Side-chain edits in a minibinder for a plant assembly factor

An arginine near the target's N terminus lay on a short strand, where three acidic binder side chains reached it at once. The target was NADH dehydrogenase [ubiquinone] 1 alpha subcomplex assembly factor 3, from Mesangiospermae. All structures and outcomes came from comparing computed models, and none was measured.

Target sequence: MAVRQRTVALPNLIRSLRKECPKPASQAALPSLRRAFSLYDQINLIDNVPEDQLRFQRYTETGFTVNGVDYEGSLLCVGNLLMSWAPKKFPQITPDSLSIFRTVRPIPEILILGCGRHIEPVGPELRRFVRSTGMKLEVLDSRNATSTYNILNEEGRIVAAALLPYGISS

Starting binder, 66 residues: SDAKEDAVVASVLRDRVPFFQELFKDVSGLPVSIYERAKDSDGTPYAIEFVFIKGVLQSVSIEELQ

Folding the sequences together gives this model.
Amino acid sequence: MAVRQRTVALPNLIRSLRKECPKPASQAALPSLRRAFSLYDQINLIDNVPEDQLRFQRYTETGFTVNGVDYEGSLLCVGNLLMSWAPKKFPQITPDSLSIFRTVRPIPEILILGCGRHIEPVGPELRRFVRSTGMKLEVLDSRNATSTYNILNEEGRIVAAALLPYGISS
Amino acid sequence: SDAKEDAVVASVLRDRVPFFQELFKDVSGLPVSIYERAKDSDGTPYAIEFVFIKGVLQSVSIEELQ
Repeated sequence: MAVRQRTVALPNLIRSLRKECPKPASQAALPSLRRAFSLYDQINLIDNVPEDQLRFQRYTETGFTVNGVDYEGSLLCVGNLLMSWAPKKFPQITPDSLSIFRTVRPIPEILILGCGRHIEPVGPELRRFVRSTGMKLEVLDSRNATSTYNILNEEGRIVAAALLPYGISS
Repeated sequence: SDAKEDAVVASVLRDRVPFFQELFKDVSGLPVSIYERAKDSDGTPYAIEFVFIKGVLQSVSIEELQ
């Protein structure tokens, strides 16, 4: 992350969320993105149009630069959603570390696994888990993994990447 | 300003609420940071970090990008 940042006061944030939201009577399951999008269109203060695709610009021994922002540690990309990822080294990559893929919809067509400095052999438990989600699995060192993610994401495909920093060796 | 930044954060979080609710139904107790980028009404870009533990929002940080 960049050097300077401000922590937002949660009470103020919660108050802002209630103030901006139309008085919802109840919230049944939200079945479609179209309805969710329409709800957000009713809120004039929503300026949430990051049409930006994620693009990995650089990698370091400890992290990545994505869309001009530096991140330390492991990252998980699900389409254009960027998150921290708990595994710090290859043996810590387990089906539970990829549990988001049990719930996310639509399922990405491919998961790109960046093993750090070198490709690592993926065991049968993890391969079985990824197969059960419907994703193809591509295992690469993290340098090639970021490049591959960029190419596929920029082609408009729904892809995921789970990346250890390049400096990590099993 | 703080007010503009808070409005951007609220807007991003509101847009993502259904996704976060679904995402965190089955997560472990480990901290998860979700990183977003957004612009305010003037086009000023920001980086935002939402930190969750067990689906409960713990903190939010925002920084103006250059």

That arginine, R6, formed salt bridges with D2, E5 and D6 on the binder's helix. The binder's third strand paired with target R6 and V8, and its first strand with target L82 and S84. Each trial edited the best binder so far, called the baseline.

Trial 1 combined D to Q at position 2 with S to Y at position 33, and predicted affinity fell far below the baseline. Binder D2 had held target R6, while binder S33 had made backbone hydrogen bonds with target S84. The variant could not be placed reliably, so neither edit could be singled out.

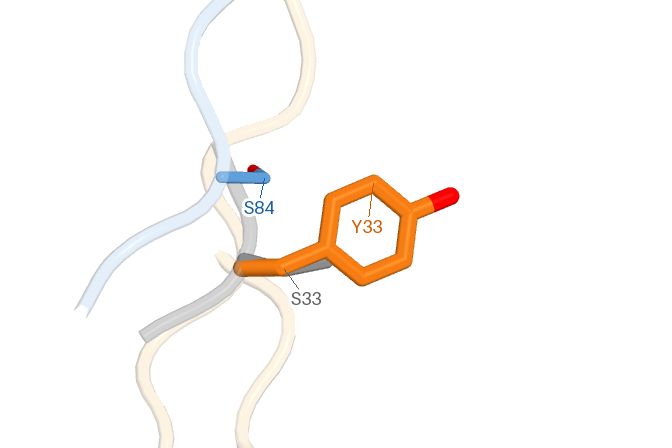
S to Y at position 33 near target S84, with the old side chain gray, the new one orange and the target blue. Throughout, dashed lines are the polar contacts of just the one model drawn; the text follows the consensus of the predictions, so the two can differ.

With Y to F at position 35 in trial 2, the complex was predicted to be about as stable as before. Either ring on the first strand lay against target Y71, L82, M83 and S84, suggesting that the hydroxyl added little. The baseline stayed.

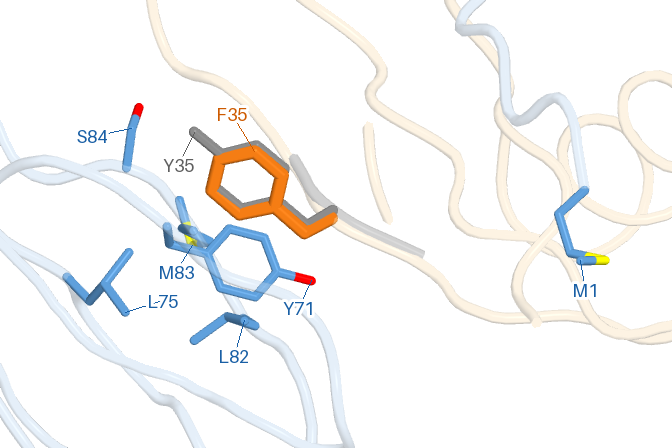
Y to F at position 35 among target Y71, L75, L82, M83 and S84.

Trial 3 brought R to N at position 16, F to L at position 24 and Y to F at position 35, which together helped predicted binding and became the baseline. On the helix, N16 gained a hydrogen bond to target R35, and L24 grazed target M83 and I100. Binder F35 added target L75 to its contacts. The binder also shifted, setting its L23 against target V104 and its V27 against target I100. Fuller hydrophobic packing may have contributed, but no single edit could take the credit.

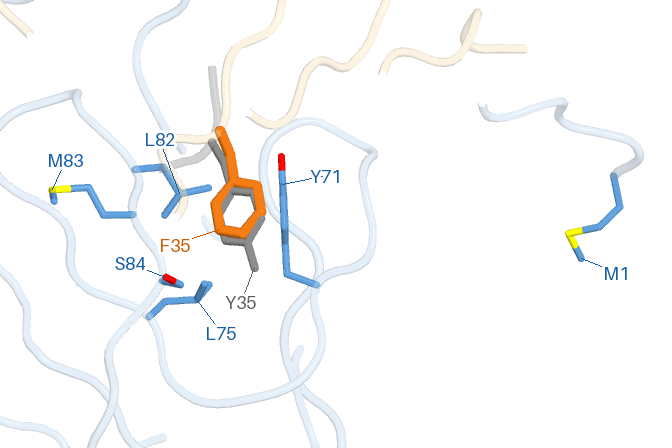
Y to F at position 35 beside target Y71, L75 and L82 to S84.

The trial 4 variant carried E to K at position 5 and E to V at position 22; computed affinity decreased sharply. Binder position 5 lost its salt bridges to target R4 and R6, position 22 left target P31, and the binder moved. A lysine facing two arginines was plausibly repelled, though the valine could also have mattered.

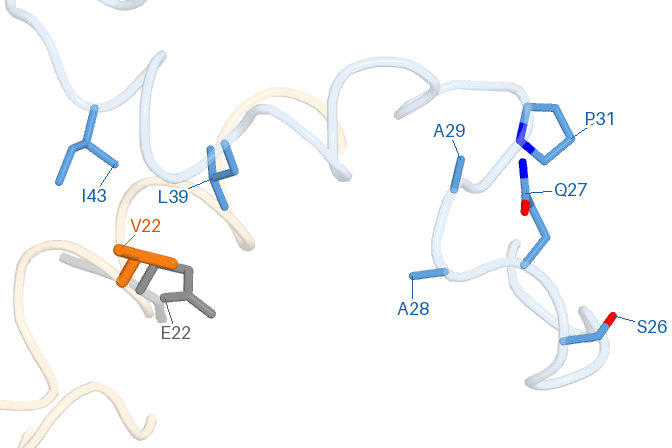
E to V at position 22 near target P31, L39 and I43.

For K to A at position 25 and S to D at position 59, in trial 5, expected affinity stayed near the baseline, and neither edit was kept. Position 25 made no lasting contact in either form, and D59 on the third strand only brushed target T7 and L10.

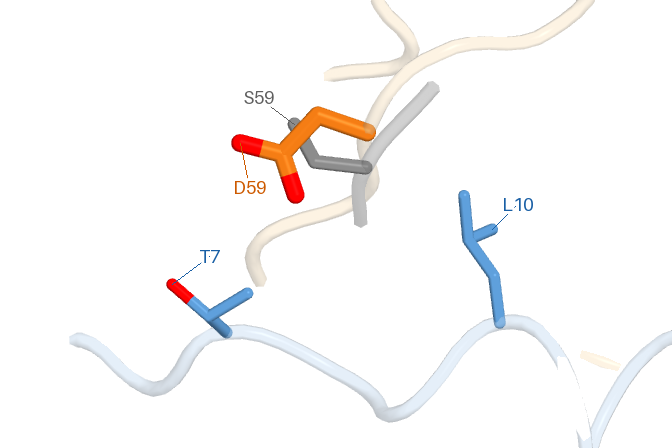
S to D at position 59 beside target T7 and L10.

Given D to K at position 15 in trial 6, the modelled complex was about equally stable, and the baseline stood. The aspartate had no regular partner and the lysine only skimmed target Y40, which probably left charge unimportant at this helix position.

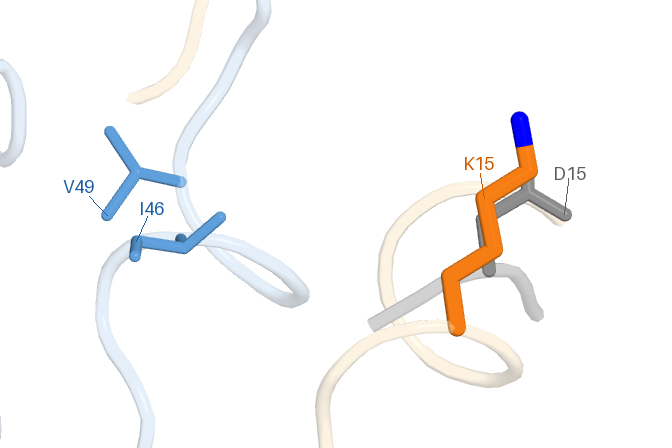
D to K at position 15 with target I46 and V49.

Trial 7 turned to N to Y at position 16 and F to E at position 20, which badly hurt predicted binding. Binder N16 had bonded to target R35, and binder F20 had lightly touched target L81. No dependable arrangement emerged for the variant, so a lost hydrogen bond and a charge in nonpolar surroundings remained only possible causes.

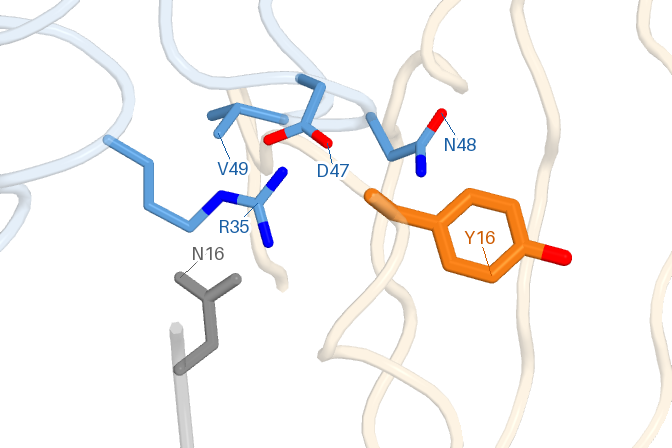
N to Y at position 16, overlaid on the earlier design's pose, with target R35, D47, N48 and V49.

Trial 8's variant had N to L at position 16, and predicted affinity decreased. Leucine, similar in size but nonpolar, lost the hydrogen bond to target R35 and found no steady replacement. As a lone edit, it suggested that the amide was useful here.

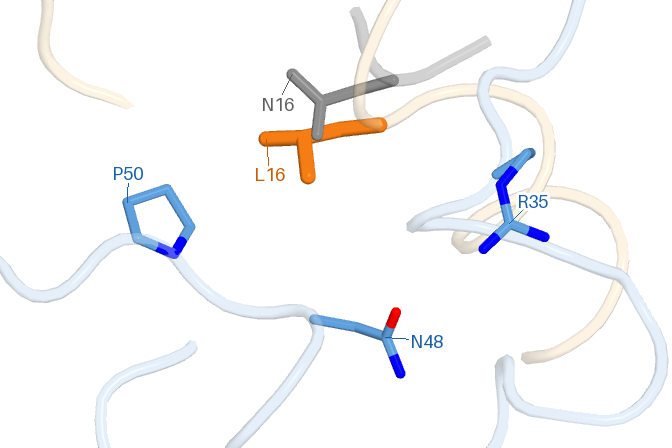
N to L at position 16 near target R35, N48 and P50.

Trial 9 joined E to W at position 36, V to I at position 60 and S to W at position 61, with a steep decline in computed affinity. The original strand residues had rested against target P50, V8 and Q5, respectively. Added bulk may have obstructed strand pairing, but the model was too uncertain to show it.

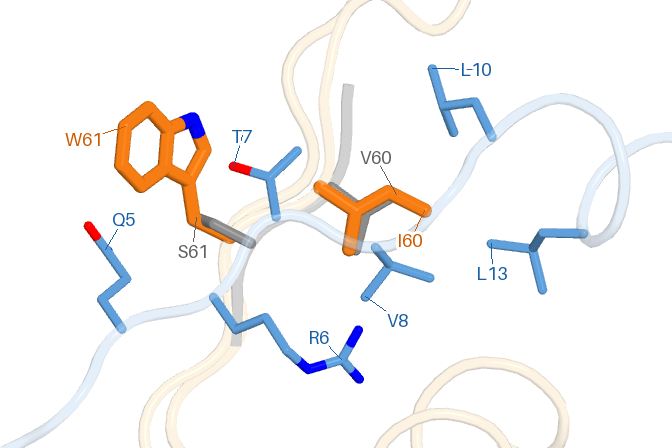
V to I at position 60 and S to W at position 61, overlaid on the earlier design's pose, along target Q5 to V8.

With E to F at position 5 and E to M at position 63 in trial 10, the complex was predicted to be less stable. Binder F5 lay against target R4 and R6 without the former salt bridges, and binder M63 only grazed target Q5. The binder shifted, and its D2 released target R6. New contacts with target T7, L13 and L81 apparently did not compensate.

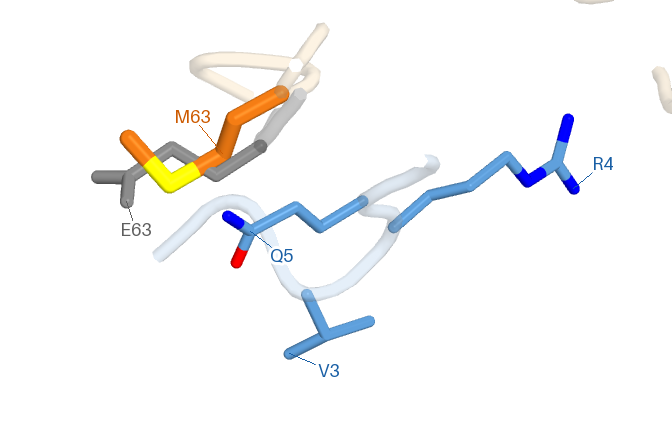
E to M at position 63 beside target V3, R4 and Q5.

Trial 11 brought E to V at position 5 and F to W at position 19, which hurt predicted binding. Binder V5 touched target R6 but offered no charge, and binder D6 lost its salt bridge too. Binder W19 kept target L81 while exchanging target R35 for A36. Every replacement of E5 had now accompanied a decline, though always alongside another edit.

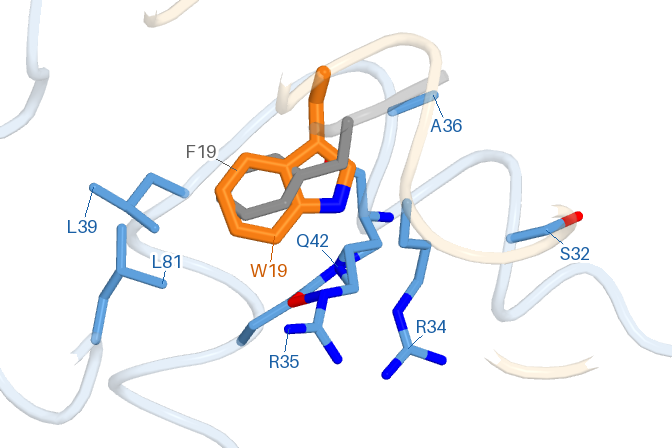
F to W at position 19 near target R35, A36 and L81.

The trial 12 variant carried R to I at position 14; computed affinity roughly matched the baseline, which stayed. This helix position gave up a salt bridge to target E20 but still touched it and also reached target L17. The salt bridge seemed dispensable.

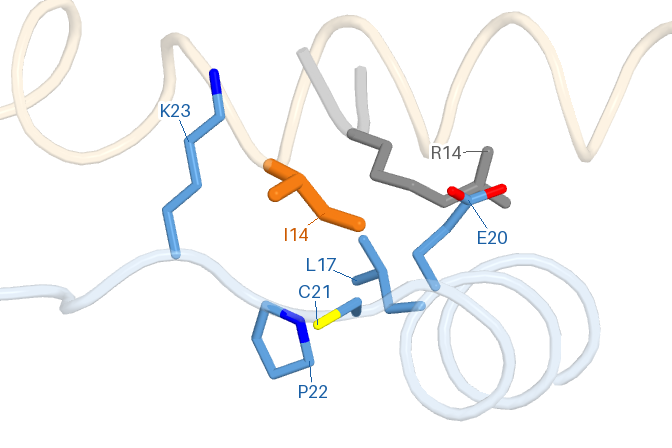
R to I at position 14 beside target L17 and E20.

For L to I at position 30, in trial 13, expected affinity showed no real departure from the baseline, and the edit was dropped. Both isomers in this loop made only glancing contact with target A86.

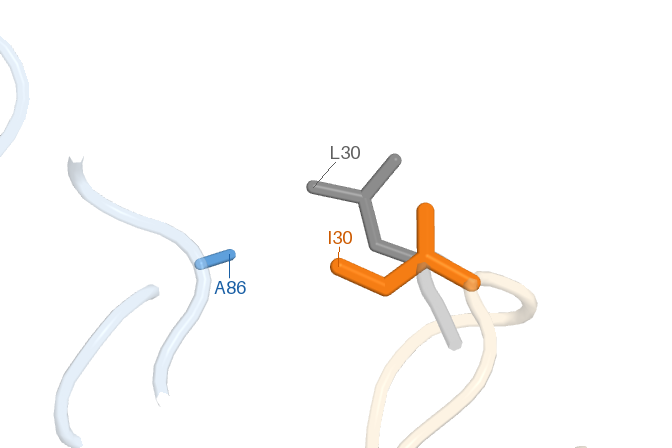
L to I at position 30 beside target A86.

Given R to A at position 14 and F to W at position 20 in trial 14, the modelled complex was more stable, and both edits entered the baseline. Binder A14 lost target E20 and just reached target L17, while binder W20 brushed target L81 as phenylalanine had. These contacts did not explain the gain.

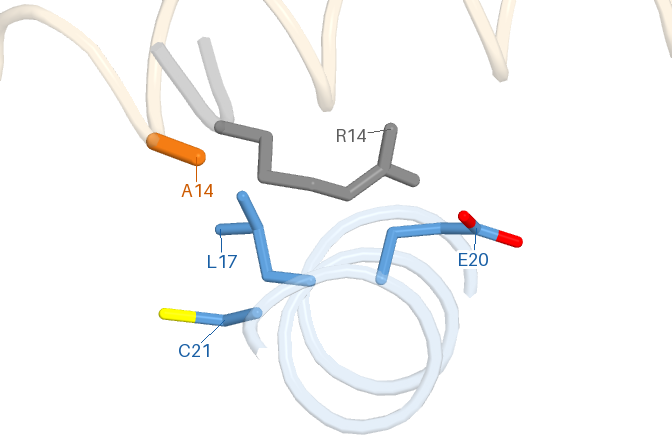
R to A at position 14 near target L17, E20 and C21.

Trial 15 concerned V to L at position 17, which helped predicted binding and was carried forward. Valine had made no steady contact, whereas the longer leucine lightly touched the target's own L17. Binder E36 lost a salt bridge to target R35. A better hydrophobic fit was possible, but so faint a contact was thin evidence.

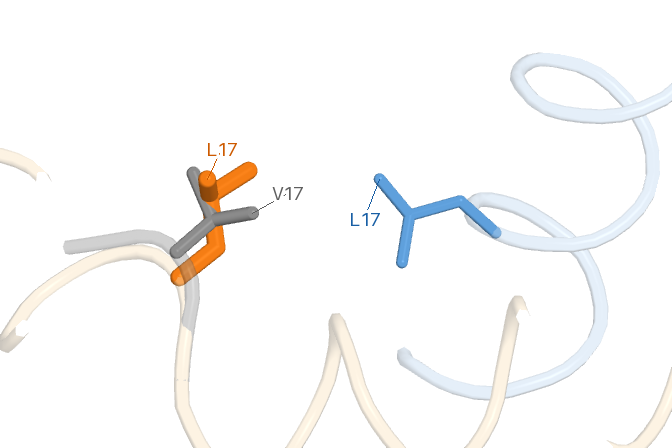
V to L at binder position 17 beside target L17.

Trial 16's variant had D to E at position 6, R to I at position 37 and V to A at position 60; predicted affinity was about level, and the baseline remained. Binder E6 kept the salt bridge to target R6 and added a hydrogen bond to target N12. Binder I37 traded a hydrogen bond to target N67 for contact with target V69. Binder A60 lost packing against target V8 but preserved the backbone pairing. Gains and losses may have cancelled.

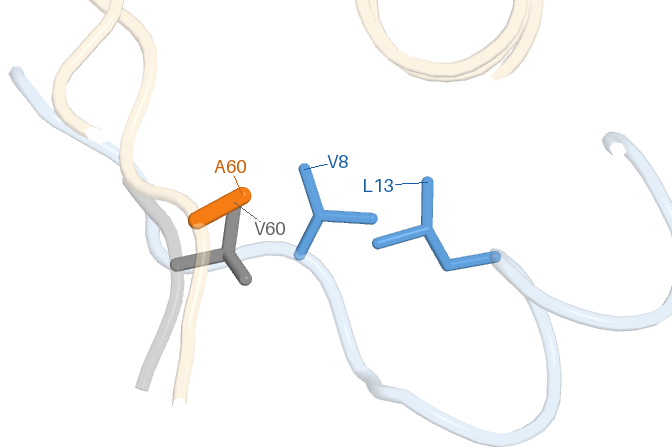
V to A at position 60 near target V8 and L13.

Trial 17 changed S to E at position 61, with essentially no change in computed affinity, and was not retained. The glutamate still lay against target Q5 and added hydrogen bonds to target T7. Such bonds compete with water, which may be why they brought no clear benefit.

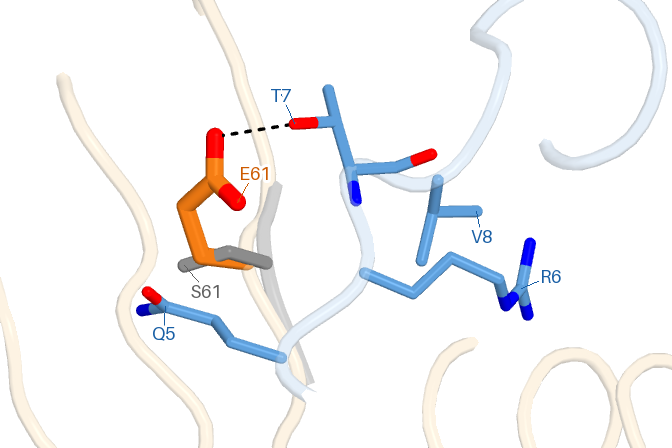
S to E at position 61 along target Q5, R6, T7 and V8.

With A to V at position 7 and L to S at position 13 in trial 18, the complex was predicted to be less stable. Binder position 7 lost a marginal contact with target E20. Binder L13 had spanned target L13 and L17, but serine reached only the latter. Reduced hydrophobic cover was a likely cause, although the edits were not separated.

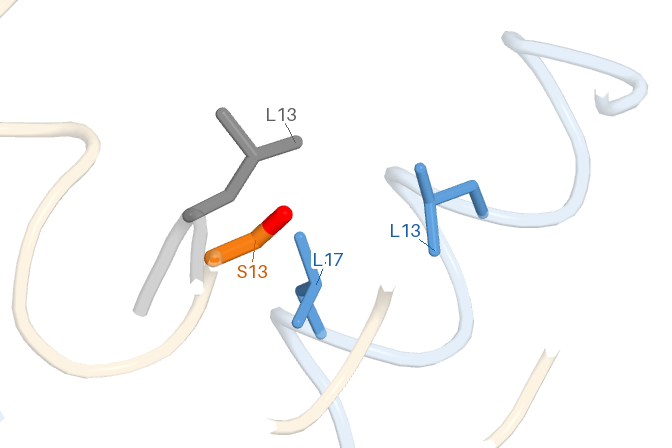
L to S at binder position 13 beside target L13 and L17.

The best design was that of trial 15, predicted to bind far better than the start. It carried A14, N16, L17, W20, L24 and F35.

Final binder: SDAKEDAVVASVLADNLPFWQELLKDVSGLPVSIFERAKDSDGTPYAIEFVFIKGVLQSVSIEELQ

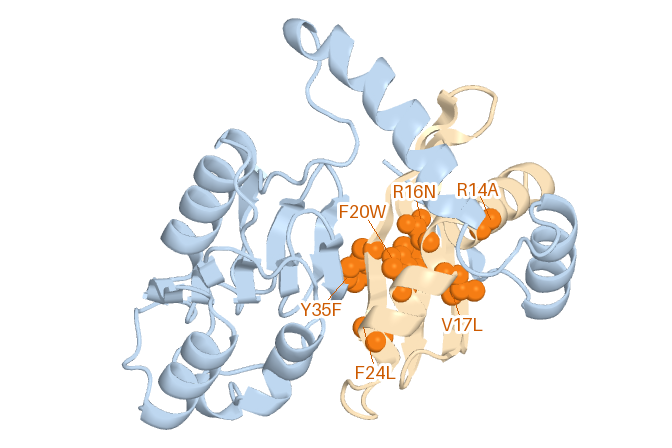
The whole final complex, with the target pale blue, the binder pale orange and side chains differing from the start as orange spheres.

The predictions favored acidic side chains at binder positions 2, 5 and 6, facing target R4 and R6. Backbone pairing joined binder positions 60 and 62 to target V8 and R6, and positions 33 and 35 to target S84 and L82, with either F or Y serving at 35. Nonpolar binder residues at 9 and 13 covered the target's L13 and L17 patch, and those at 23 and 27 covered its I100 and V104 patch. Single edits favored leucine over valine at binder position 17 and asparagine over leucine at 16, although the bond to target R35 was not among the final design's main contacts.

From combined edits, and so less certainly, the predictions argued against removing the binder's acids at 2 and 5, putting polar side chains at 13 or 20, and adding large aromatics at strand positions 33, 36 and 61.